Student: The target is a NusB/RsmB/TIM44 domain-containing protein from Ureaplasma diversum. Its site is mostly helical, mixing hydrophobic and acidic side chains beside a short loop.

The target sequence is MRTQWQKRVKLFQFSYAFLQNKNDPLKMVENALLHFDFSDEWLKAAEFVIAECDQIINLIKPFLNTNWSWERLSLVDRSLLIAAYAESIIIKTPKDVLIDQTIITAKNFGDAISFQYINAILDRLIK

The starting design, a 79-residue minibinder, is NEVEEKAEELIEFLRRRFGMDTDDLDELIEAATDGSSTKLLVIIFRIMRKYKKKKKKKSSSDKHKLAKAAAELIIALSQ

Modelled complex:
Amino acid sequence: MRTQWQKRVKLFQFSYAFLQNKNDPLKMVENALLHFDFSDEWLKAAEFVIAECDQIINLIKPFLNTNWSWERLSLVDRSLLIAAYAESIIIKTPKDVLIDQTIITAKNFGDAISFQYINAILDRLIK
Amino acid sequence: NEVEEKAEELIEFLRRRFGMDTDDLDELIEAATDGSSTKLLVIIFRIMRKYKKKKKKKSSSDKHKLAKAAAELIIALSQ
Repeated sequence: MRTQWQKRVKLFQFSYAFLQNKNDPLKMVENALLHFDFSDEWLKAAEFVIAECDQIINLIKPFLNTNWSWERLSLVDRSLLIAAYAESIIIKTPKDVLIDQTIITAKNFGDAISFQYINAILDRLIK
Repeated sequence: NEVEEKAEELIEFLRRRFGMDTDDLDELIEAATDGSSTKLLVIIFRIMRKYKKKKKKKSSSDKHKLAKAAAELIIALSQ
């Protein structure tokens, strides 16, 4: 049985691959079906990311600073935010745990722009 | 036509290996008709969730066959 952290990291990686291949339907479908194995509510969270990706992005945009845009965020940052939101809705991980764990994921993947910025966005986005 | 053939192949695989009710079929046909790869993924993920496979040792082979059937439909839709 995988830990919650491992499942959370997998949802982040799934979101990253989905965003990366959004303009290549073949790669998008192949990666989603071959490289990710979800169970339980985490499969529902992945389904939610696919189905609601654009709406999630629109919910995040108002919390970006006036000098930032969605397009300026790295793919890592976008994926962290989308996966965190999906987890909050589907898995219902408590806000403080969700934010802390998202920062841990960001540290492990090294490309996040700022832990404080990610924290600030999630604090406003989640409940 | 080729889209219909590939959709039927994917439908038959999903029905045989997982299951499929009338609503699942309608959604899958709609996804194929719309040419939407995201709608296709959504219904595939939902079918996998609703009809959990119980046999352990064939899940890797099933994943490859599912991905191939879905890929062939996507290729047909792009033509």

Tutor: The binder meets that site with helices 3 and 4. All structures and outcomes here are computed predictions, not measurements.

Student: Binder Ser37, in helix 3, touches target Pro25, and Leu66, in helix 4, touches target Leu33. Is the Ser37→Trp, Leu66→Phe variant predicted to bind worse than the start?

Tutor: No, it is about equivalent, so the start remains the working design. The binder shifts, Trp37 finds no lasting partner, and Phe66 meets target Leu34. The extra bulk apparently buys little.

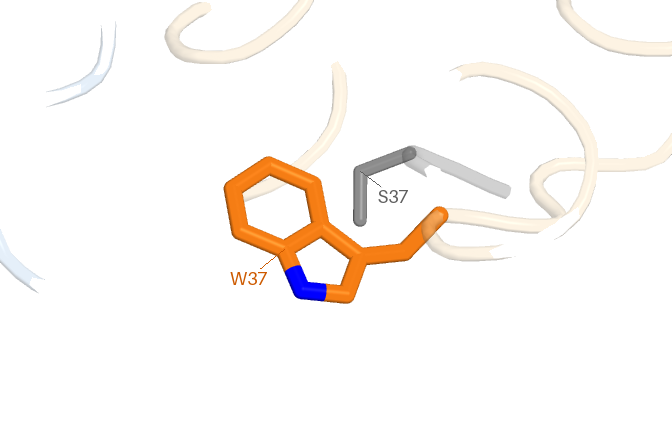
Ser37→Trp, with the old side chain gray and the new orange; target residues, blue in other close-ups, are too distant to appear. Only one of the repeated predictions is pictured each time, with dashes for its possible hydrogen bonds; the discussion ignores those that don't recur across predictions.

Student: In helix 3, Leu41 touches target Met28, Val29, Ala32, Leu33 and Ile50. Binder Arg49 lies against target Leu43 and Lys44 and forms a salt bridge with Glu47. Should I expect Leu41→Pro with Arg49→Asn to boost binding?

Tutor: Yes, a boost is predicted, and this becomes the working design. In a shifted pose, Asn49 touches target Asp37 and Leu43 and hydrogen-bonds to the backbone of Phe38, while Pro41 only grazes target Leu33 and Ile50. The short amide may suit the loop's exposed backbone, though neither edit can be credited alone.

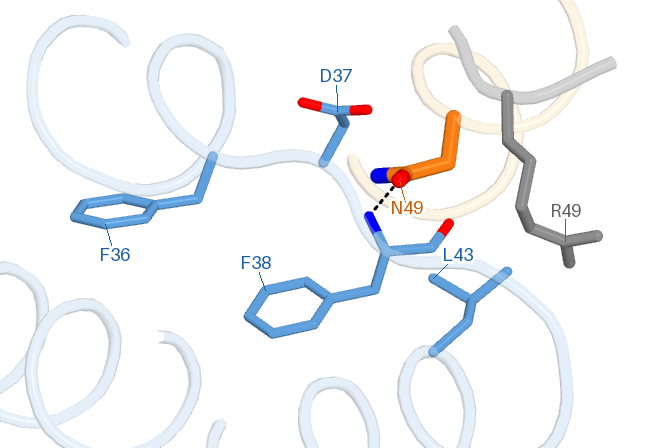
Arg49→Asn beside target Phe36, Asp37, Phe38 and Leu43.

Student: In helix 4, Lys68 brushes target Leu26, and Ala71 rests on target Pro25 and Leu26. Would predicted binding be better or worse after Lys68→Ile and Ala71→Met?

Tutor: Much worse, with no reliable placement on the target. Methionine may be too long for the space alanine fills.

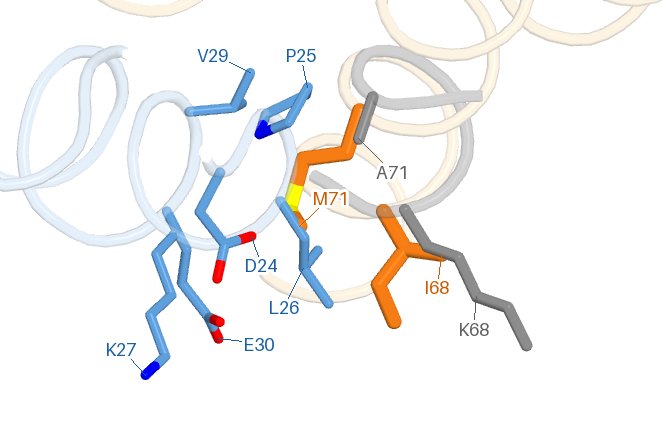
Ala71→Met and Lys68→Ile near target Pro25, Leu26, Val29 and Glu30.

Student: Glu27, in helix 2, has no steady target partner, while Asn49 holds the target loop. Is the Glu27→Ala, Asn49→Lys variant predicted to bind worse than the working design?

Tutor: Yes, far worse, and its pose is uncertain. Lysine may be unable to replace the amide's backbone hydrogen bond, though an indirect effect of Ala27 is possible.

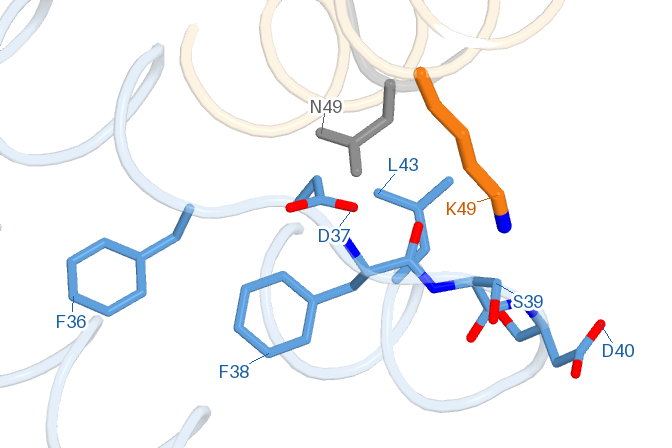
Asn49→Lys near target Asp37, Phe38, Asp40 and Leu43.

Student: Ala67, in helix 4, touches target Val29 and Glu30. Should I expect a boost from Ala67→Asn together with Asn49→Phe at the loop contact?

Tutor: No, expect a steep decline, with no dependable pose. Phenylalanine's side chain cannot make the loop hydrogen bond, and polar Asn67 may sit poorly against target Val29.

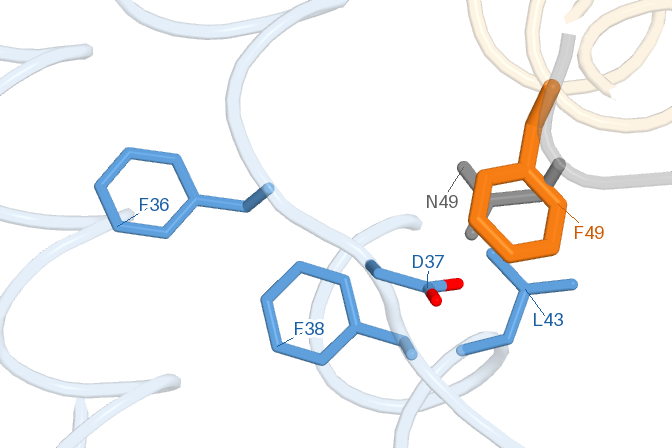
Asn49→Phe beside target Phe36, Asp37, Phe38 and Leu43.

Student: Binder Leu66 now rests on target Leu34, and Lys68 skims target Leu26. Would predicted binding be better or worse after Leu66→Gln and Lys68→Leu?

Tutor: Far worse, apparently, and no clear complex forms in the prediction. Glutamine may spoil a hydrophobic contact, while losing lysine removes a charge suited to the interface's watery rim.

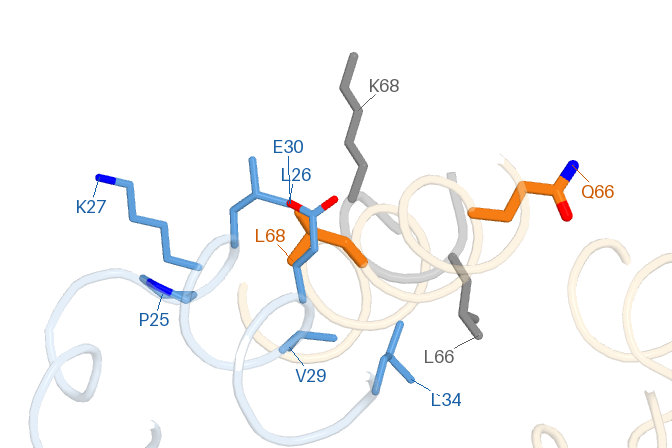
Lys68→Leu and Leu66→Gln near target Leu26, Glu30 and Leu34.

Student: In helix 3, Val42 touches target Glu47, Ile50 and Ala51. Binder Phe45 nestles among target Phe14, Leu33, Phe38, Leu43, Ala46, Glu47 and Ile50. Is the Val42→Ile, Phe45→Met variant expected to bind worse?

Tutor: Yes, much worse, without a trustworthy pose. Flexible methionine may fill that pocket less well than a flat ring, and isoleucine may crowd its edge.

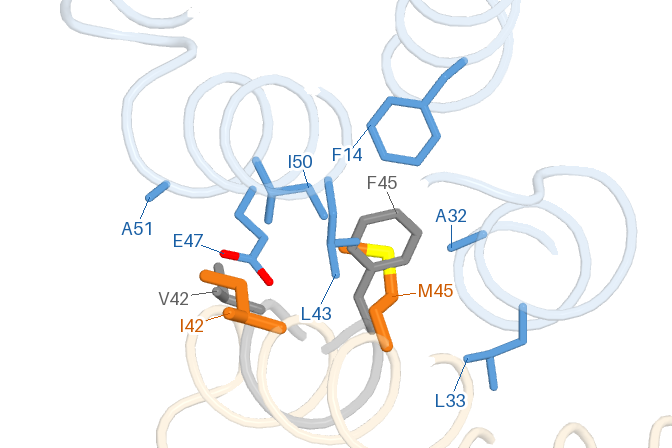
Phe45→Met and Val42→Ile among target Phe14, Leu33, Leu43, Glu47 and Ile50.

Student: In helix 4, Leu66 touches target Leu34 and Ile74 touches target Pro25. Should I expect Leu66→Met with Ile74→Tyr to boost binding?

Tutor: No, expect a large decline, with the binder's position unresolved. Tyrosine could be too bulky beside target Pro25, but methionine's share of the loss is unknown.

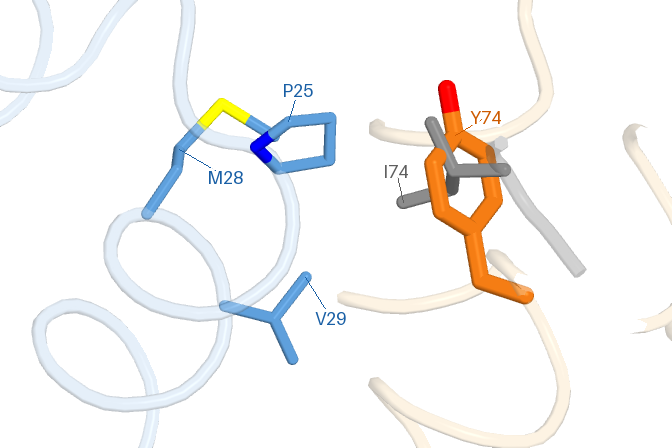
Ile74→Tyr near target Pro25, Met28 and Val29.

Student: Binder Pro41 grazes target Leu33 and Ile50, and Ala71 meets target Pro25 and Leu26. Would predicted binding be better or worse after Pro41→Gly and Ala71→Leu?

Tutor: Much worse, with no settled pose. Glycine may loosen helix 3, and leucine, like methionine earlier, may overfill position 71.

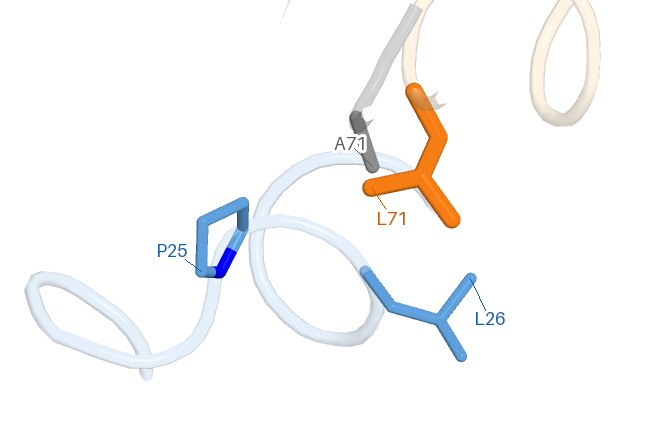
Ala71→Leu beside target Pro25 and Leu26.

Student: Binder Phe45 fills the hydrophobic pocket, and neighboring Arg46 forms a salt bridge with target Glu47. Is the Phe45→Ile, Arg46→Tyr variant predicted to bind worse?

Tutor: Yes, far worse, and it cannot be placed reliably. It gives up both the pocket's ring and a complementary charge, and either could matter.

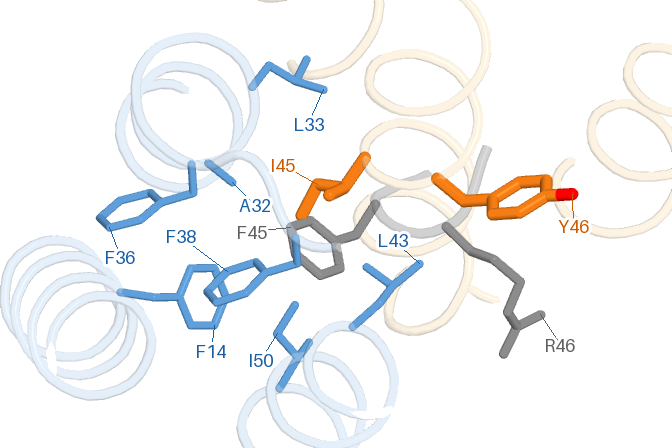
Phe45→Ile and Arg46→Tyr with target Phe14, Leu33, Phe38, Leu43 and Ile50.

Student: Lys52, in helix 3, touches target Asp37 and hydrogen-bonds to the backbone of Leu34 and Phe36. Binder Val42 sits against target Glu47, Ile50 and Ala51. Should I expect Val42→Phe with Lys52→Arg to boost binding?

Tutor: No, expect a sharp decline and no convincing pose. Phenylalanine may not fit valine's space, and arginine, though still positive, has a different hydrogen-bonding geometry.

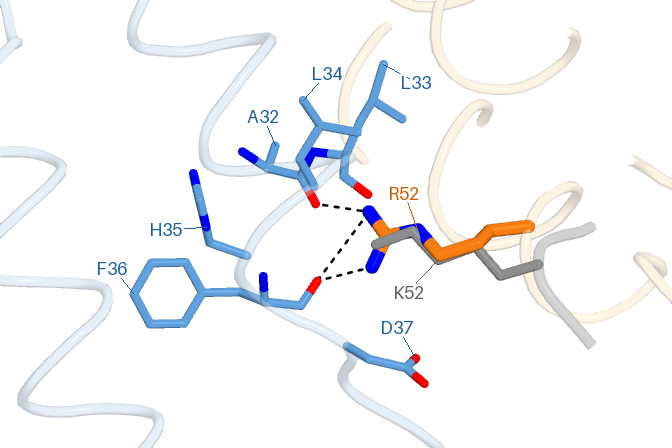
Lys52→Arg near target Leu34, His35, Phe36 and Asp37.

Student: Ala70, in helix 4, touches target Val29, and Val42 has those same partners. Would predicted binding be better or worse after Val42→Thr and Ala70→Gly?

Tutor: Far worse, with the arrangement in doubt. Threonine keeps valine's shape but may bury a hydroxyl, while glycine removes a contacting methyl and tends to weaken helices.

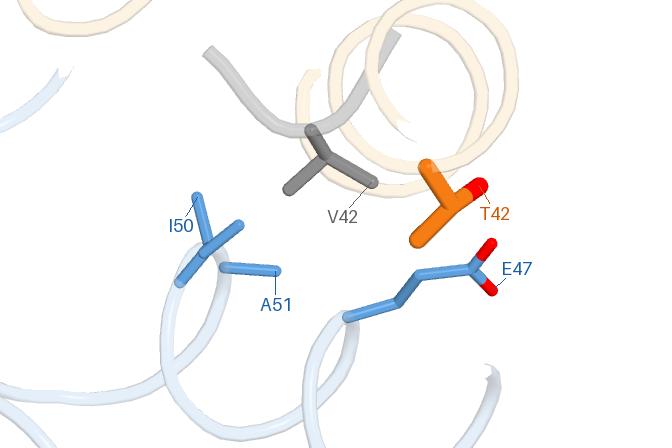
Val42→Thr beside target Glu47, Ile50 and Ala51.

Student: Binder Val42 borders target Ile50, and Asn49 bonds to target Phe38. Is the Val42→Ile, Asn49→Lys variant expected to bind worse?

Tutor: Yes, much worse, with no credible pose. Each edit has already fared poorly with another partner. Crowding and a lost loop bond are both plausible, but neither is isolated.

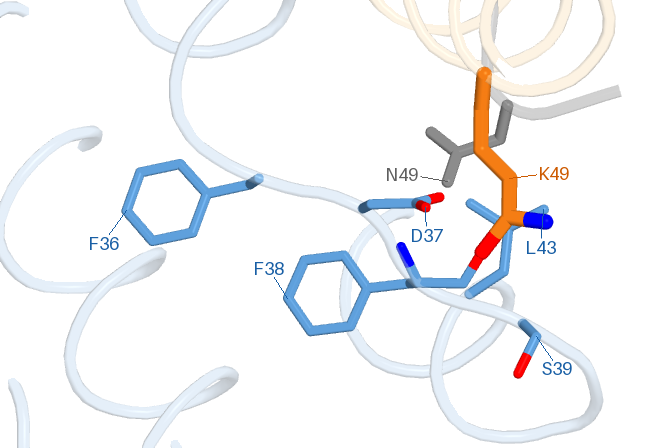
Asn49→Lys near target Asp37, Phe38, Ser39 and Leu43.

Student: Binder Pro41 lightly contacts target Leu33 and Ile50, and Ala67 lies against target Val29 and Glu30. Should I expect Pro41→Leu with Ala67→Val to boost binding?

Tutor: Yes, a large boost is predicted, and this becomes the working design. The restored Leu41 rests on target Ile50, and Val67 keeps alanine's partners. Binder Ile44 and Met48 gain contact with target Leu33, and Tyr51 with target Leu34. Meanwhile, binder His64 leaves target Leu26 and Glu30, and Asn49 leaves target Leu43. Leucine may steady helix 3 and valine may fill its space more snugly, but their contributions cannot be separated.

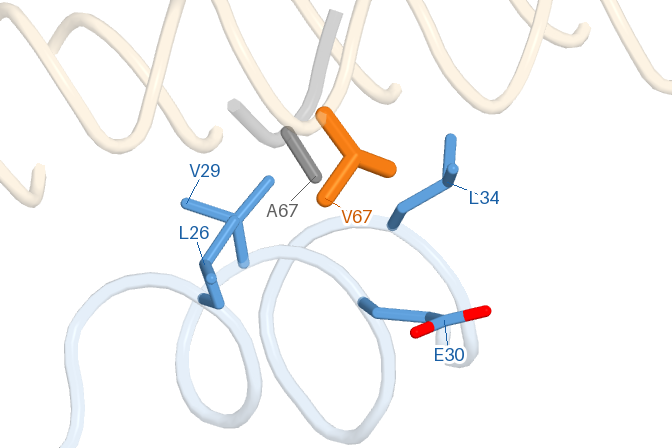
Ala67→Val near target Leu26, Val29, Glu30 and Leu34.

Student: Here Val42 still touches target Glu47, Ile50 and Ala51, and Asn49 holds target Asp37 and Phe38. Would predicted binding now be better or worse after Val42→Ile and Asn49→Lys?

Tutor: Far worse again, with no reliable placement. The new packing elsewhere apparently cannot compensate for this pair.

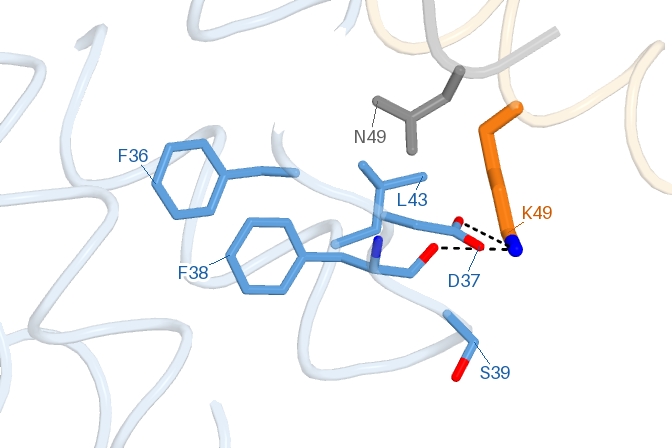
Asn49→Lys beside target Phe36, Asp37, Phe38 and Ser39.

Student: Binder Lys52 now forms a salt bridge with target Asp37 and hydrogen-bonds to the backbone of Leu34 and His35. Binder Val67 touches target Val29 and Glu30. Is the Lys52→Gln, Val67→Leu variant predicted to bind worse?

Tutor: Yes, far worse, although it keeps a pose. Gln52 bonds to the backbone of target Leu34 and Phe36 but lacks the salt bridge. Leu67 additionally reaches target Leu34, Asn49 regains target Leu43, and Ile44 loses target Leu33. The missing charge, or leucine's bulk disturbing the fit, may be responsible.

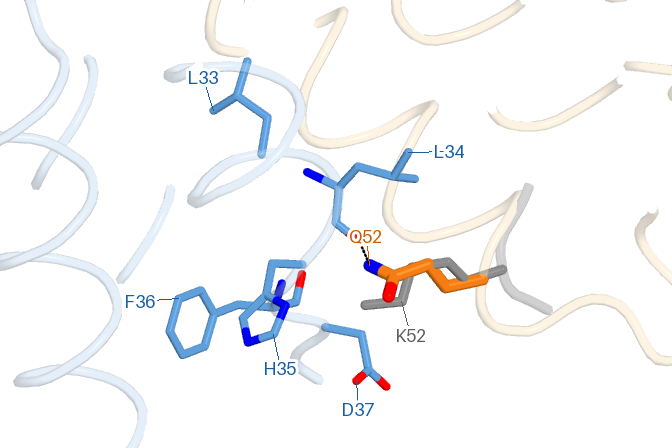
Lys52→Gln near target Leu34, His35, Phe36 and Asp37.

Student: Which design comes out best overall?

Tutor: The one carrying Arg49→Asn and Ala67→Val, with Leu41 back in place. It has a confidently modelled interface and is predicted to bind far better than the start.

Its sequence is NEVEEKAEELIEFLRRRFGMDTDDLDELIEAATDGSSTKLLVIIFRIMNKYKKKKKKKSSSDKHKLVKAAAELIIALSQ

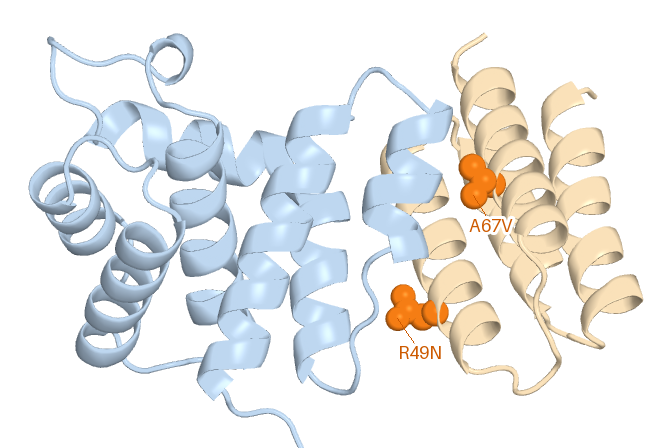
The final complex, with the target pale blue, the binder pale orange, and the side chains from Arg49→Asn and Ala67→Val as orange spheres.

Student: So what does this target want from a binder?

Tutor: Since the edits come in pairs, preferences at single positions are inferences. On helix 3, the predictions favor aromatic Phe45 in the pocket, compact Val42 and Leu41 against target Ile50, and Ile44, Met48 and Tyr51 covering target Leu33 and Leu34. Around that core they favor a short amide at 49 for the loop backbone, and positive Arg46 and Lys52 opposite target Glu47 and Asp37.

On helix 4, they favor modest hydrophobic side chains: Val67 and Ala70 against target Val29, and Ala71, Ile74 and Ile75 against target Pro25. They argue against extra bulk at 42, 71 or 74, going beyond valine's size at 67, polar groups or glycine at the packing positions, and giving up the ring at 45, the amide at 49 or either salt bridge.